A proline sits in a loop of deoxyuridine 5'-triphosphate nucleotidohydrolase, the enzyme that hydrolyzes dUTP, and presents its rigid ring to a helical minibinder of 78 residues. The rest of the site is made up of a short helix, neighboring loops, and strands bearing arginines and hydrophobic side chains.

The target sequence is: MKIKLEIKRLPHGANLPFPSYASEGAAGMDVVSAEDVILQPMQRYPVKTGFAVAIPNGYEIQVRARSGLALKHGIACPNAPGTIDSDYRGEVKILLINLGSEAFEIKRGDRIAQLILASVTQAVFCEVTDLDDTQRGHNGFGSTGI

The starting binder is: SEYERQLDVVQEETLQAIGELASVAMGWEARYGAEDPTIQKIMQLAHDFHKTAKDNAGDLEVLEALLAELRALIEKYQ

Folding the sequences together gives this model.
Amino acid sequence: MKIKLEIKRLPHGANLPFPSYASEGAAGMDVVSAEDVILQPMQRYPVKTGFAVAIPNGYEIQVRARSGLALKHGIACPNAPGTIDSDYRGEVKILLINLGSEAFEIKRGDRIAQLILASVTQAVFCEVTDLDDTQRGHNGFGSTGI
Amino acid sequence: SEYERQLDVVQEETLQAIGELASVAMGWEARYGAEDPTIQKIMQLAHDFHKTAKDNAGDLEVLEALLAELRALIEKYQ
Repeated sequence: MKIKLEIKRLPHGANLPFPSYASEGAAGMDVVSAEDVILQPMQRYPVKTGFAVAIPNGYEIQVRARSGLALKHGIACPNAPGTIDSDYRGEVKILLINLGSEAFEIKRGDRIAQLILASVTQAVFCEVTDLDDTQRGHNGFGSTGI
Repeated sequence: SEYERQLDVVQEETLQAIGELASVAMGWEARYGAEDPTIQKIMQLAHDFHKTAKDNAGDLEVLEALLAELRALIEKYQ
């Protein structure tokens, strides 16, 4: 099911595509940069996208790094999982950091991240005496000992 | 295949954890100022972890060990 998302183009976003899904089953929308920037090693920068959105109540937008940029060039989203709240109306900006050894050039129109529209769900606890074992079990954070 | 699926999941989790470690360094910067030596240590670790993840992108066992280390460091410095 698709949810209507109001989007406002800002002047510096002229002629750029709005975020779009690469395939029908994709979980995230590709978002492009609205500016040219050279990201030096260990530098962080909030990259402009040239648009703002109105997210409906009960939803949020999560920001995710593109795995190709992350793996090959060390480009990370340090606010991951970053979220854009339903009441935010400012320009969507993508905070990136270069964890690699070389400068990385972002050109206006380059795909820099993915946006994921996600529902916000409340939990209700159901107390049990045992949990099912999994391959990872209780080792999710690599704790030592018991 | 099951191996390839597990590898993809662990790769993505590892890259996300590296980004989170960098976010922890920015939290230290906000609290203690940009000159705090712990910030540089954490950022160097994030860089080194990225290099190790890139160099071992096809090795599930190495990535799982790296992810466990990353998560422990995030918890330690948060």

Every structure here is a computed model of the two proteins together, and every outcome is a prediction, not a measurement. Each candidate is made from the best design so far, called the template, and is compared with it.

What happens when binder leucine 67 goes to isoleucine and arginine 71 to lysine? Predicted affinity is about the same, and the template stays. Both positions lie in helix 3, and neither holds a lasting contact with the target before or after these conservative mutations.

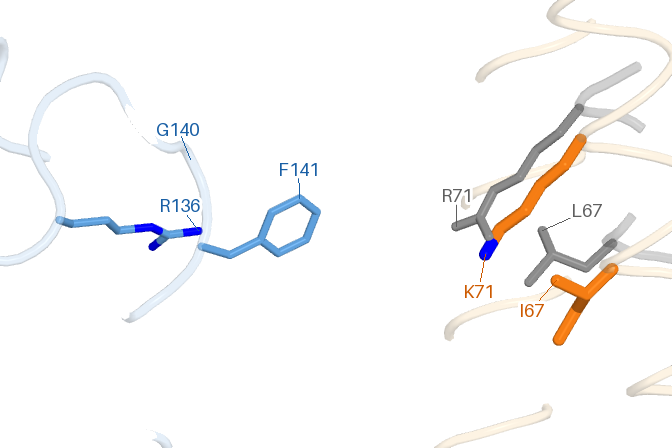
Binder leucine 67 to isoleucine and arginine 71 to lysine, with old side chains in gray, new ones in orange, and target Arg136, Gly140 and Phe141 in blue. Throughout, dashed lines are the polar contacts of just the one model drawn; the text follows the consensus of the predictions, so the two can differ.

How does glycine 19 to tryptophan fare in binder helix 1? The candidate comes out behind in the prediction. Gly19 grazes target Ala76, Cys77 and Pro78, whereas the tryptophan version cannot be placed reliably on the target. The helix probably passes too close to this loop to leave room for an indole ring.

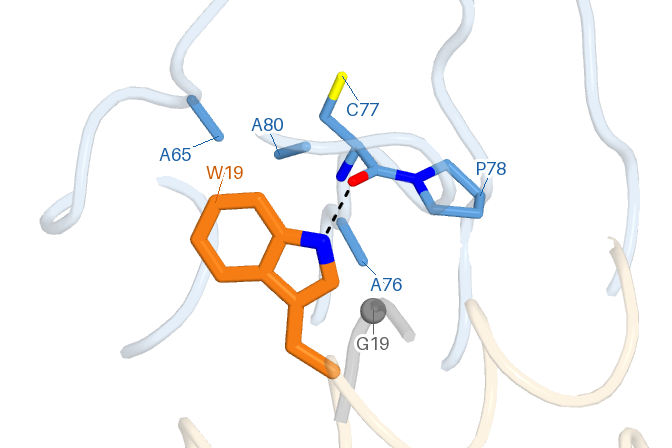
Binder glycine 19 to tryptophan, with target Ala76, Cys77 and Pro78.

What about glutamate 29 to serine, farther along the same helix? Predicted affinity is far lower. Binder Glu29 forms a salt bridge with target Arg44, and with serine the model finds no dependable arrangement of the complex. A short, neutral side chain presumably cannot reproduce the way glutamate meets that arginine.

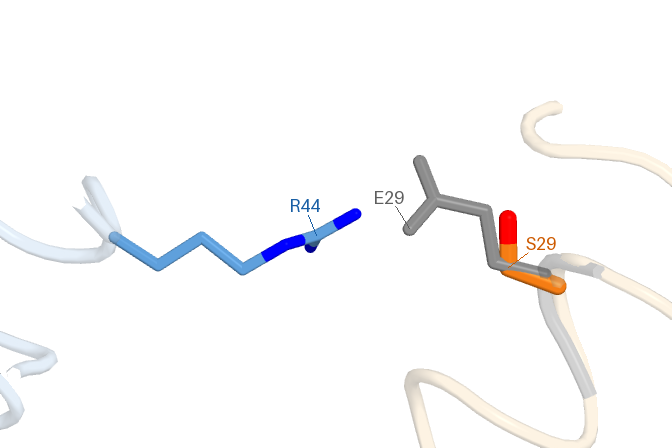
Binder glutamate 29 to serine, laid onto the template's pose, with target Arg44.

Does binder arginine 71 to asparagine make a difference? The prediction is essentially unchanged, and the mutation is not kept. It removes a positive charge from helix 3, but neither side chain steadily engages the target.

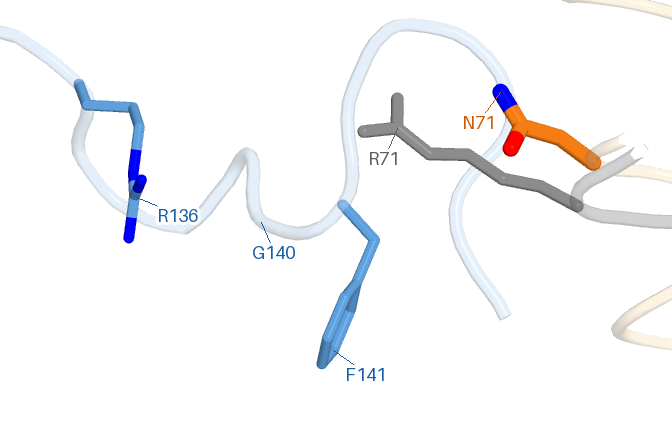
Binder arginine 71 to asparagine, with target Arg136, Gly140 and Phe141.

And binder arginine 71 to histidine? This candidate is level with the template, which remains the starting design. The ring finds no stable partner on the target, just as arginine finds none, suggesting that this position has little say in the interface.

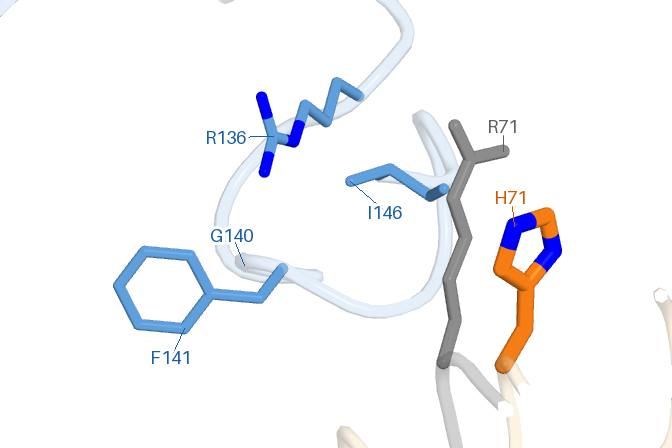
Binder arginine 71 to histidine, with target Arg136, Gly140, Phe141 and Ile146.

What follows from leucine 15 to valine in binder helix 1? The modelled interface improves, and this candidate becomes the template. Valine rests against target Ala70 and Leu71, as leucine does. Nearby, binder Gln11 now leans on target Leu71, and binder Glu12 gains a hydrogen bond to target Ser67. The shorter side chain may let the two helices settle together while preserving the hydrophobic contact.

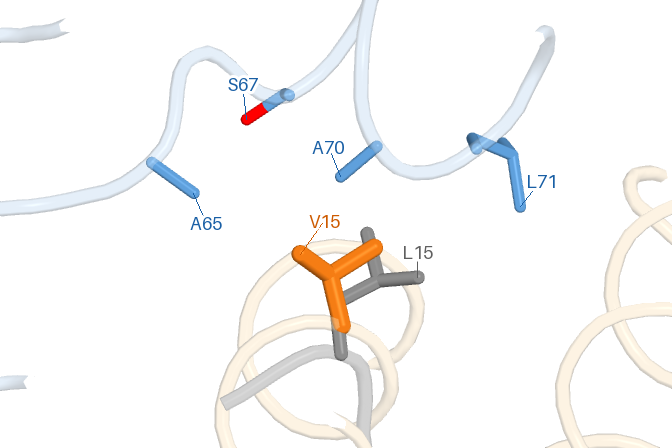
Binder leucine 15 to valine, with target Ser67, Ala70 and Leu71.

How does binder helix 2 take alanine 46 to serine? The candidate is expected to be a weaker binder. Both residues sit against target Leu99, but the hydrogen bond from binder Ser23 to the backbone of target Pro78 disappears. A hydroxyl is a poor match for a leucine surface, which may be the main cost.

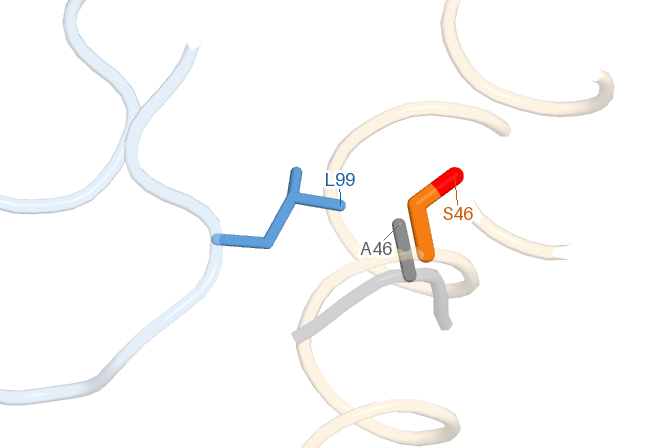
Binder alanine 46 to serine, with target Leu99.

What if glutamate 12 to aspartate comes together with glutamate 20 to arginine, both in binder helix 1? Predicted affinity is higher, and both mutations enter the template. In the preceding template, Glu12 hydrogen bonds to target Ser67 but lacks the starting design's salt bridge to target Arg64. Asp12 makes both interactions, while position 20 only brushes target Ala80 with either side chain. A better placed carboxylate is a plausible explanation, but the credit cannot be divided between the two mutations.

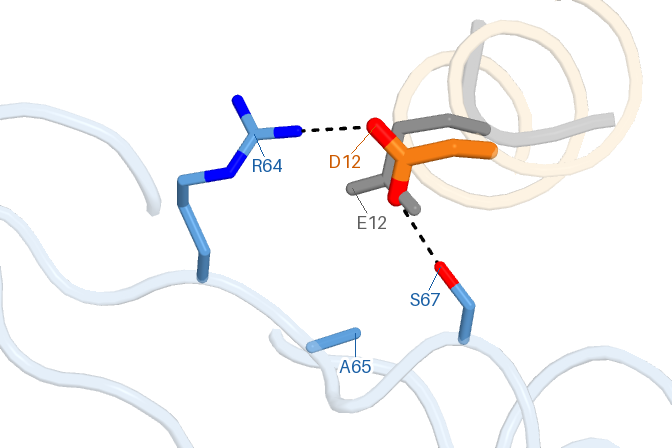
Binder glutamate 12 to aspartate, with target Arg64, Ala65 and Ser67.

Where does lysine 54 to leucine, in helix 2, leave the binder? It is inferior by the score. Lys54 lies along target Lys72 and hydrogen bonds to its backbone, whereas leucine makes only glancing contact with target Leu71 and Lys72. Lysine's reach and its donor group both seem useful here, even beside another lysine.

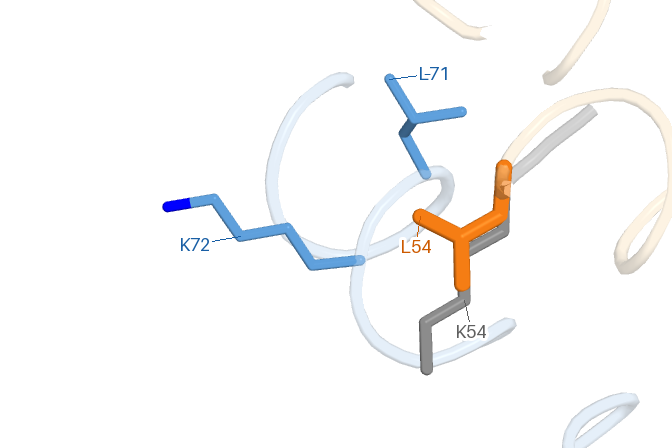
Binder lysine 54 to leucine, with target Leu71 and Lys72.

What comes of pairing glutamine 16 to methionine with alanine 22 to aspartate in binder helix 1? The candidate falls far behind in the prediction. In the template, Gln16 rests on target Arg64 and Ala65 and hydrogen bonds to the Ala65 backbone, while Ala22 skims target Pro78. The mutated binder has no trustworthy placement. Methionine cannot donate that hydrogen bond, and aspartate brings a charge toward a nonpolar surface, so either or both could be responsible.

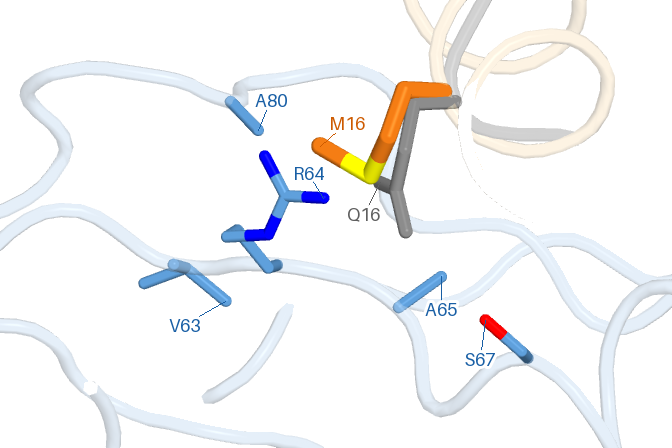
Binder glutamine 16 to methionine, laid onto the template's pose, with target Arg64, Ala65 and Ser67.

What does histidine 50 to tyrosine do in binder helix 2? The modelled interface deteriorates. His50 hydrogen bonds to the backbone of target Ala70 and touches Gly74. Tyrosine spreads over target His73, Gly74, Leu99 and Gly100 but gives up that bond. Binder Lys54 also loses its hold on target Lys72, and binder His47 parts from target Ser101. The larger ring appears to make its contacts at its neighbors' expense.

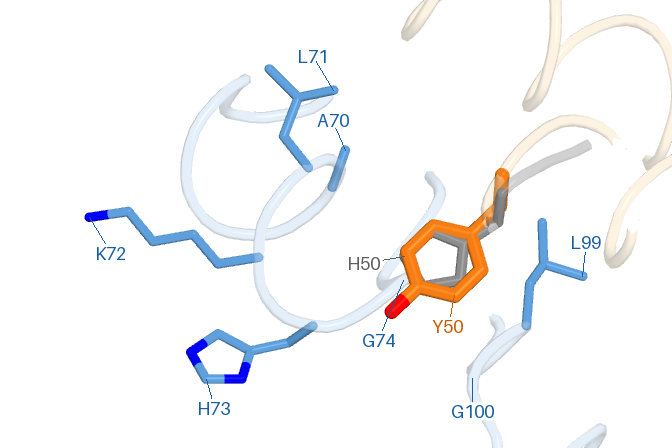
Binder histidine 50 to tyrosine, with target Ala70, His73, Gly74, Leu99 and Gly100.

How do valine 15 to methionine and isoleucine 18 to valine fare together in binder helix 1? Predicted affinity is lower. Position 15 still meets target Ala70 and Leu71, and position 18 still scarcely reaches target Leu99, so the contacts do not explain the drop. A preference for a compact residue at 15 would fit the leucine result, but neither mutation is tested alone.

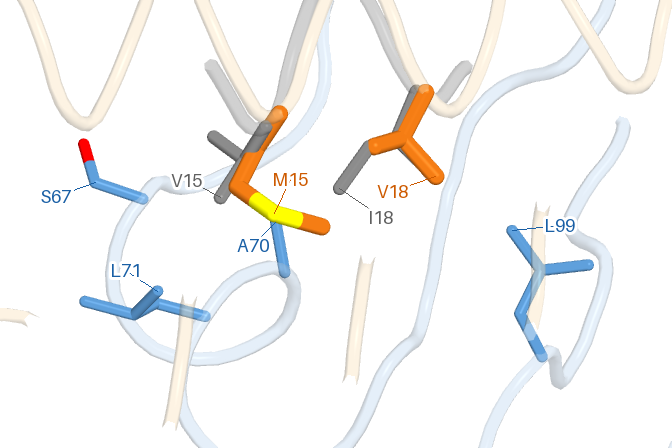
Binder valine 15 to methionine and isoleucine 18 to valine, with target Ala70, Leu71 and Leu99.

What is the effect of binder glutamate 29 to aspartate? The candidate is expected to be a much weaker binder. The salt bridge to target Arg44 survives, and binder Val15 even gains contact with target Ser67, so the contacts alone give no reason for the loss. Perhaps reaching the arginine with a shorter side chain pulls the binder into a less favorable position.

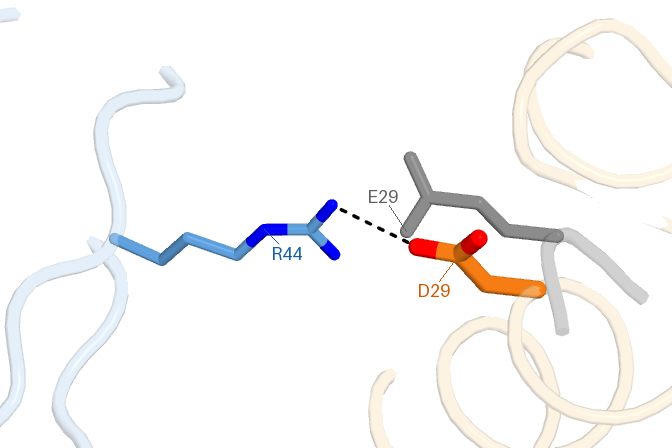
Binder glutamate 29 to aspartate, with target Arg44.

How does binder histidine 50 to glutamine compare? It is about even by the score, so histidine stays. Glutamine hydrogen bonds to the backbone of target Leu71 instead of Ala70 and touches Gly74 and Leu99, while binder His47 loses contact with target Ser101. Set beside tyrosine, this suggests that a moderately sized residue bonding to the backbone is what suits the position.

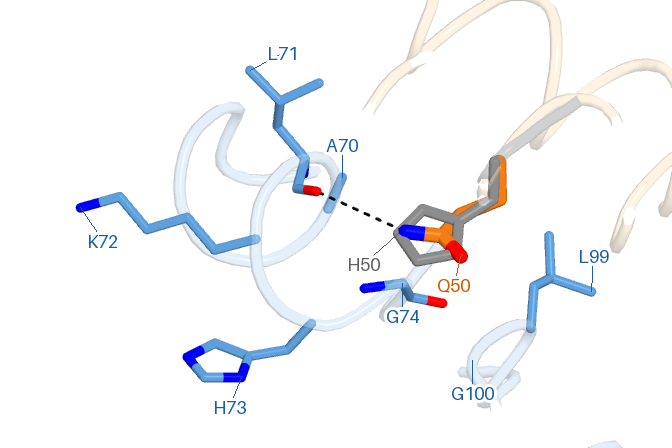
Binder histidine 50 to glutamine, with target Ala70, Leu71, Gly74 and Leu99.

What happens with alanine 53 to isoleucine in binder helix 2? This candidate comes out behind in the prediction. Isoleucine makes only marginal contact with target Leu71, as alanine does, while binder Lys54 and Ala57 lose their packing against target Lys72 and Leu71, respectively. The branched side chain may prop this end of the helix away from the target.

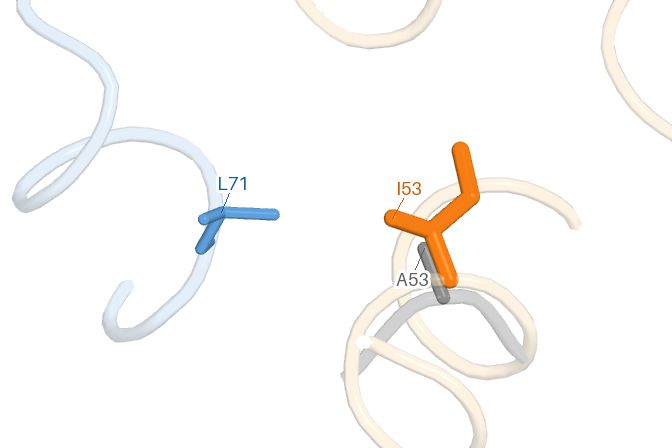
Binder alanine 53 to isoleucine, with target Leu71.

And if binder glutamine 16 to aspartate is combined with glutamate 29 to alanine? Predicted affinity is much lower. Neither new side chain can make the old polar link, from Gln16 to the backbone of target Ala65 or from Glu29 to target Arg44, and the model yields no convincing complex. Position 29 is already sensitive by itself, so the share due to aspartate is unknown.

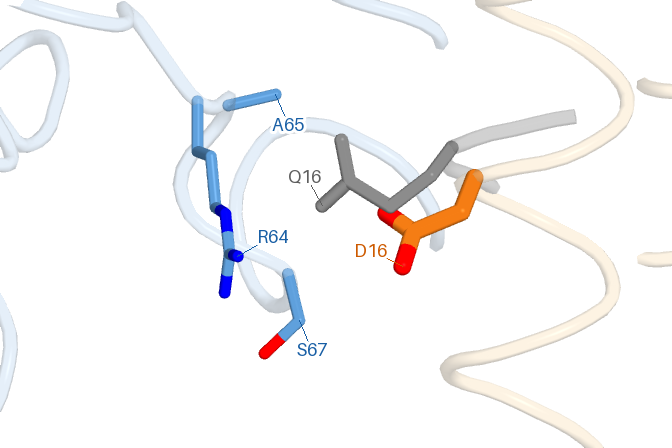
Binder glutamine 16 to aspartate, laid onto the template's pose, with target Arg64, Ala65 and Ser67.

What does serine 23 to glycine bring to binder helix 1? The candidate comes out ahead in the prediction and becomes the template. Ser23 presses on target Pro78 and hydrogen bonds to its backbone, whereas glycine hardly meets it. The contacts do not account for the gain, and glycine usually costs a helix some stability. One possibility is that removing the side chain lets the helix lie more comfortably over the loop.

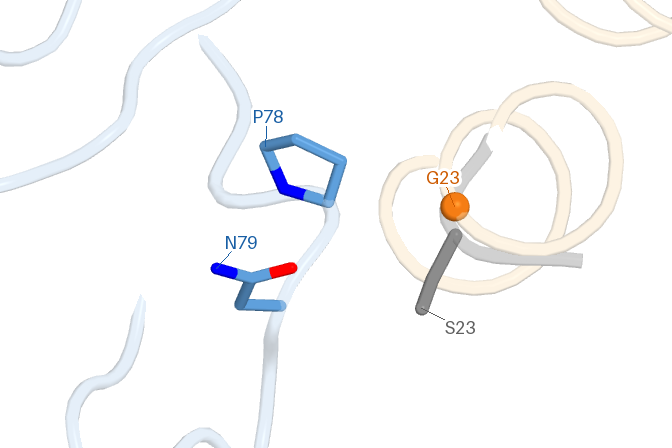
Binder serine 23 to glycine, with target Pro78 and Asn79.

How does the binder respond to glutamate 29 to arginine? The modelled interface deteriorates, and glutamate stays. The salt bridge gives way to a positive charge close to target Arg44, where repulsion is likely. Yet the penalty is smaller than those for serine or aspartate on their earlier templates, so charge alone cannot explain this position, and side-chain length may count too.

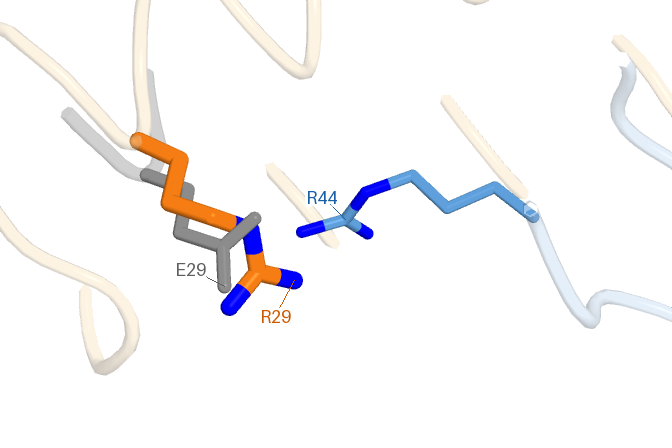
Binder glutamate 29 to arginine, with target Arg44.

The best design in the series carries glutamate 12 to aspartate, leucine 15 to valine, glutamate 20 to arginine and serine 23 to glycine. Its predicted affinity is far higher than that of the start, and its interface is modelled with confidence.

Its sequence is: SEYERQLDVVQDETVQAIGRLAGVAMGWEARYGAEDPTIQKIMQLAHDFHKTAKDNAGDLEVLEALLAELRALIEKYQ

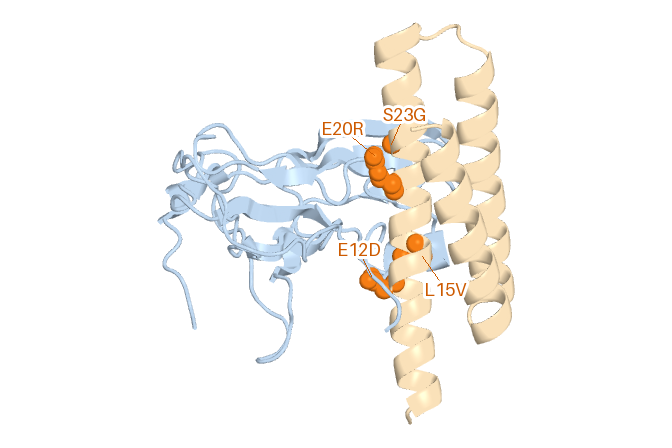
The whole final complex, with the target in pale blue, the binder in pale orange, and side chains that differ from the start as orange spheres.

What, then, does this target want from a binder? Along helix 1, the predictions favor polar side chains of particular lengths: glutamate at 29 for target Arg44, glutamine at 16 for the backbone of target Ala65, and aspartate at 12 for target Arg64 and Ser67, accompanied by arginine at 20. The evidence for 12, 16 and 20 comes only from paired mutations. They also favor compact valine at 15 against target Ala70 and Leu71, and glycine at 19 and 23 beside target Pro78.

Along helix 2, the predictions favor alanine at 46 and 53, histidine or glutamine at 50, and lysine at 54, the last two positions bonding to the backbone of the target's short helix. Binder Met26, Met43 and His47 cover the target's strands and adjoining loops, though no candidate varies them, and the positions tried in helix 3 make little difference. The predictions count against bulky residues at 19, 50 and 53, serine at 46, leucine at 54, and every replacement tried for binder Glu29, even the one that keeps its charge.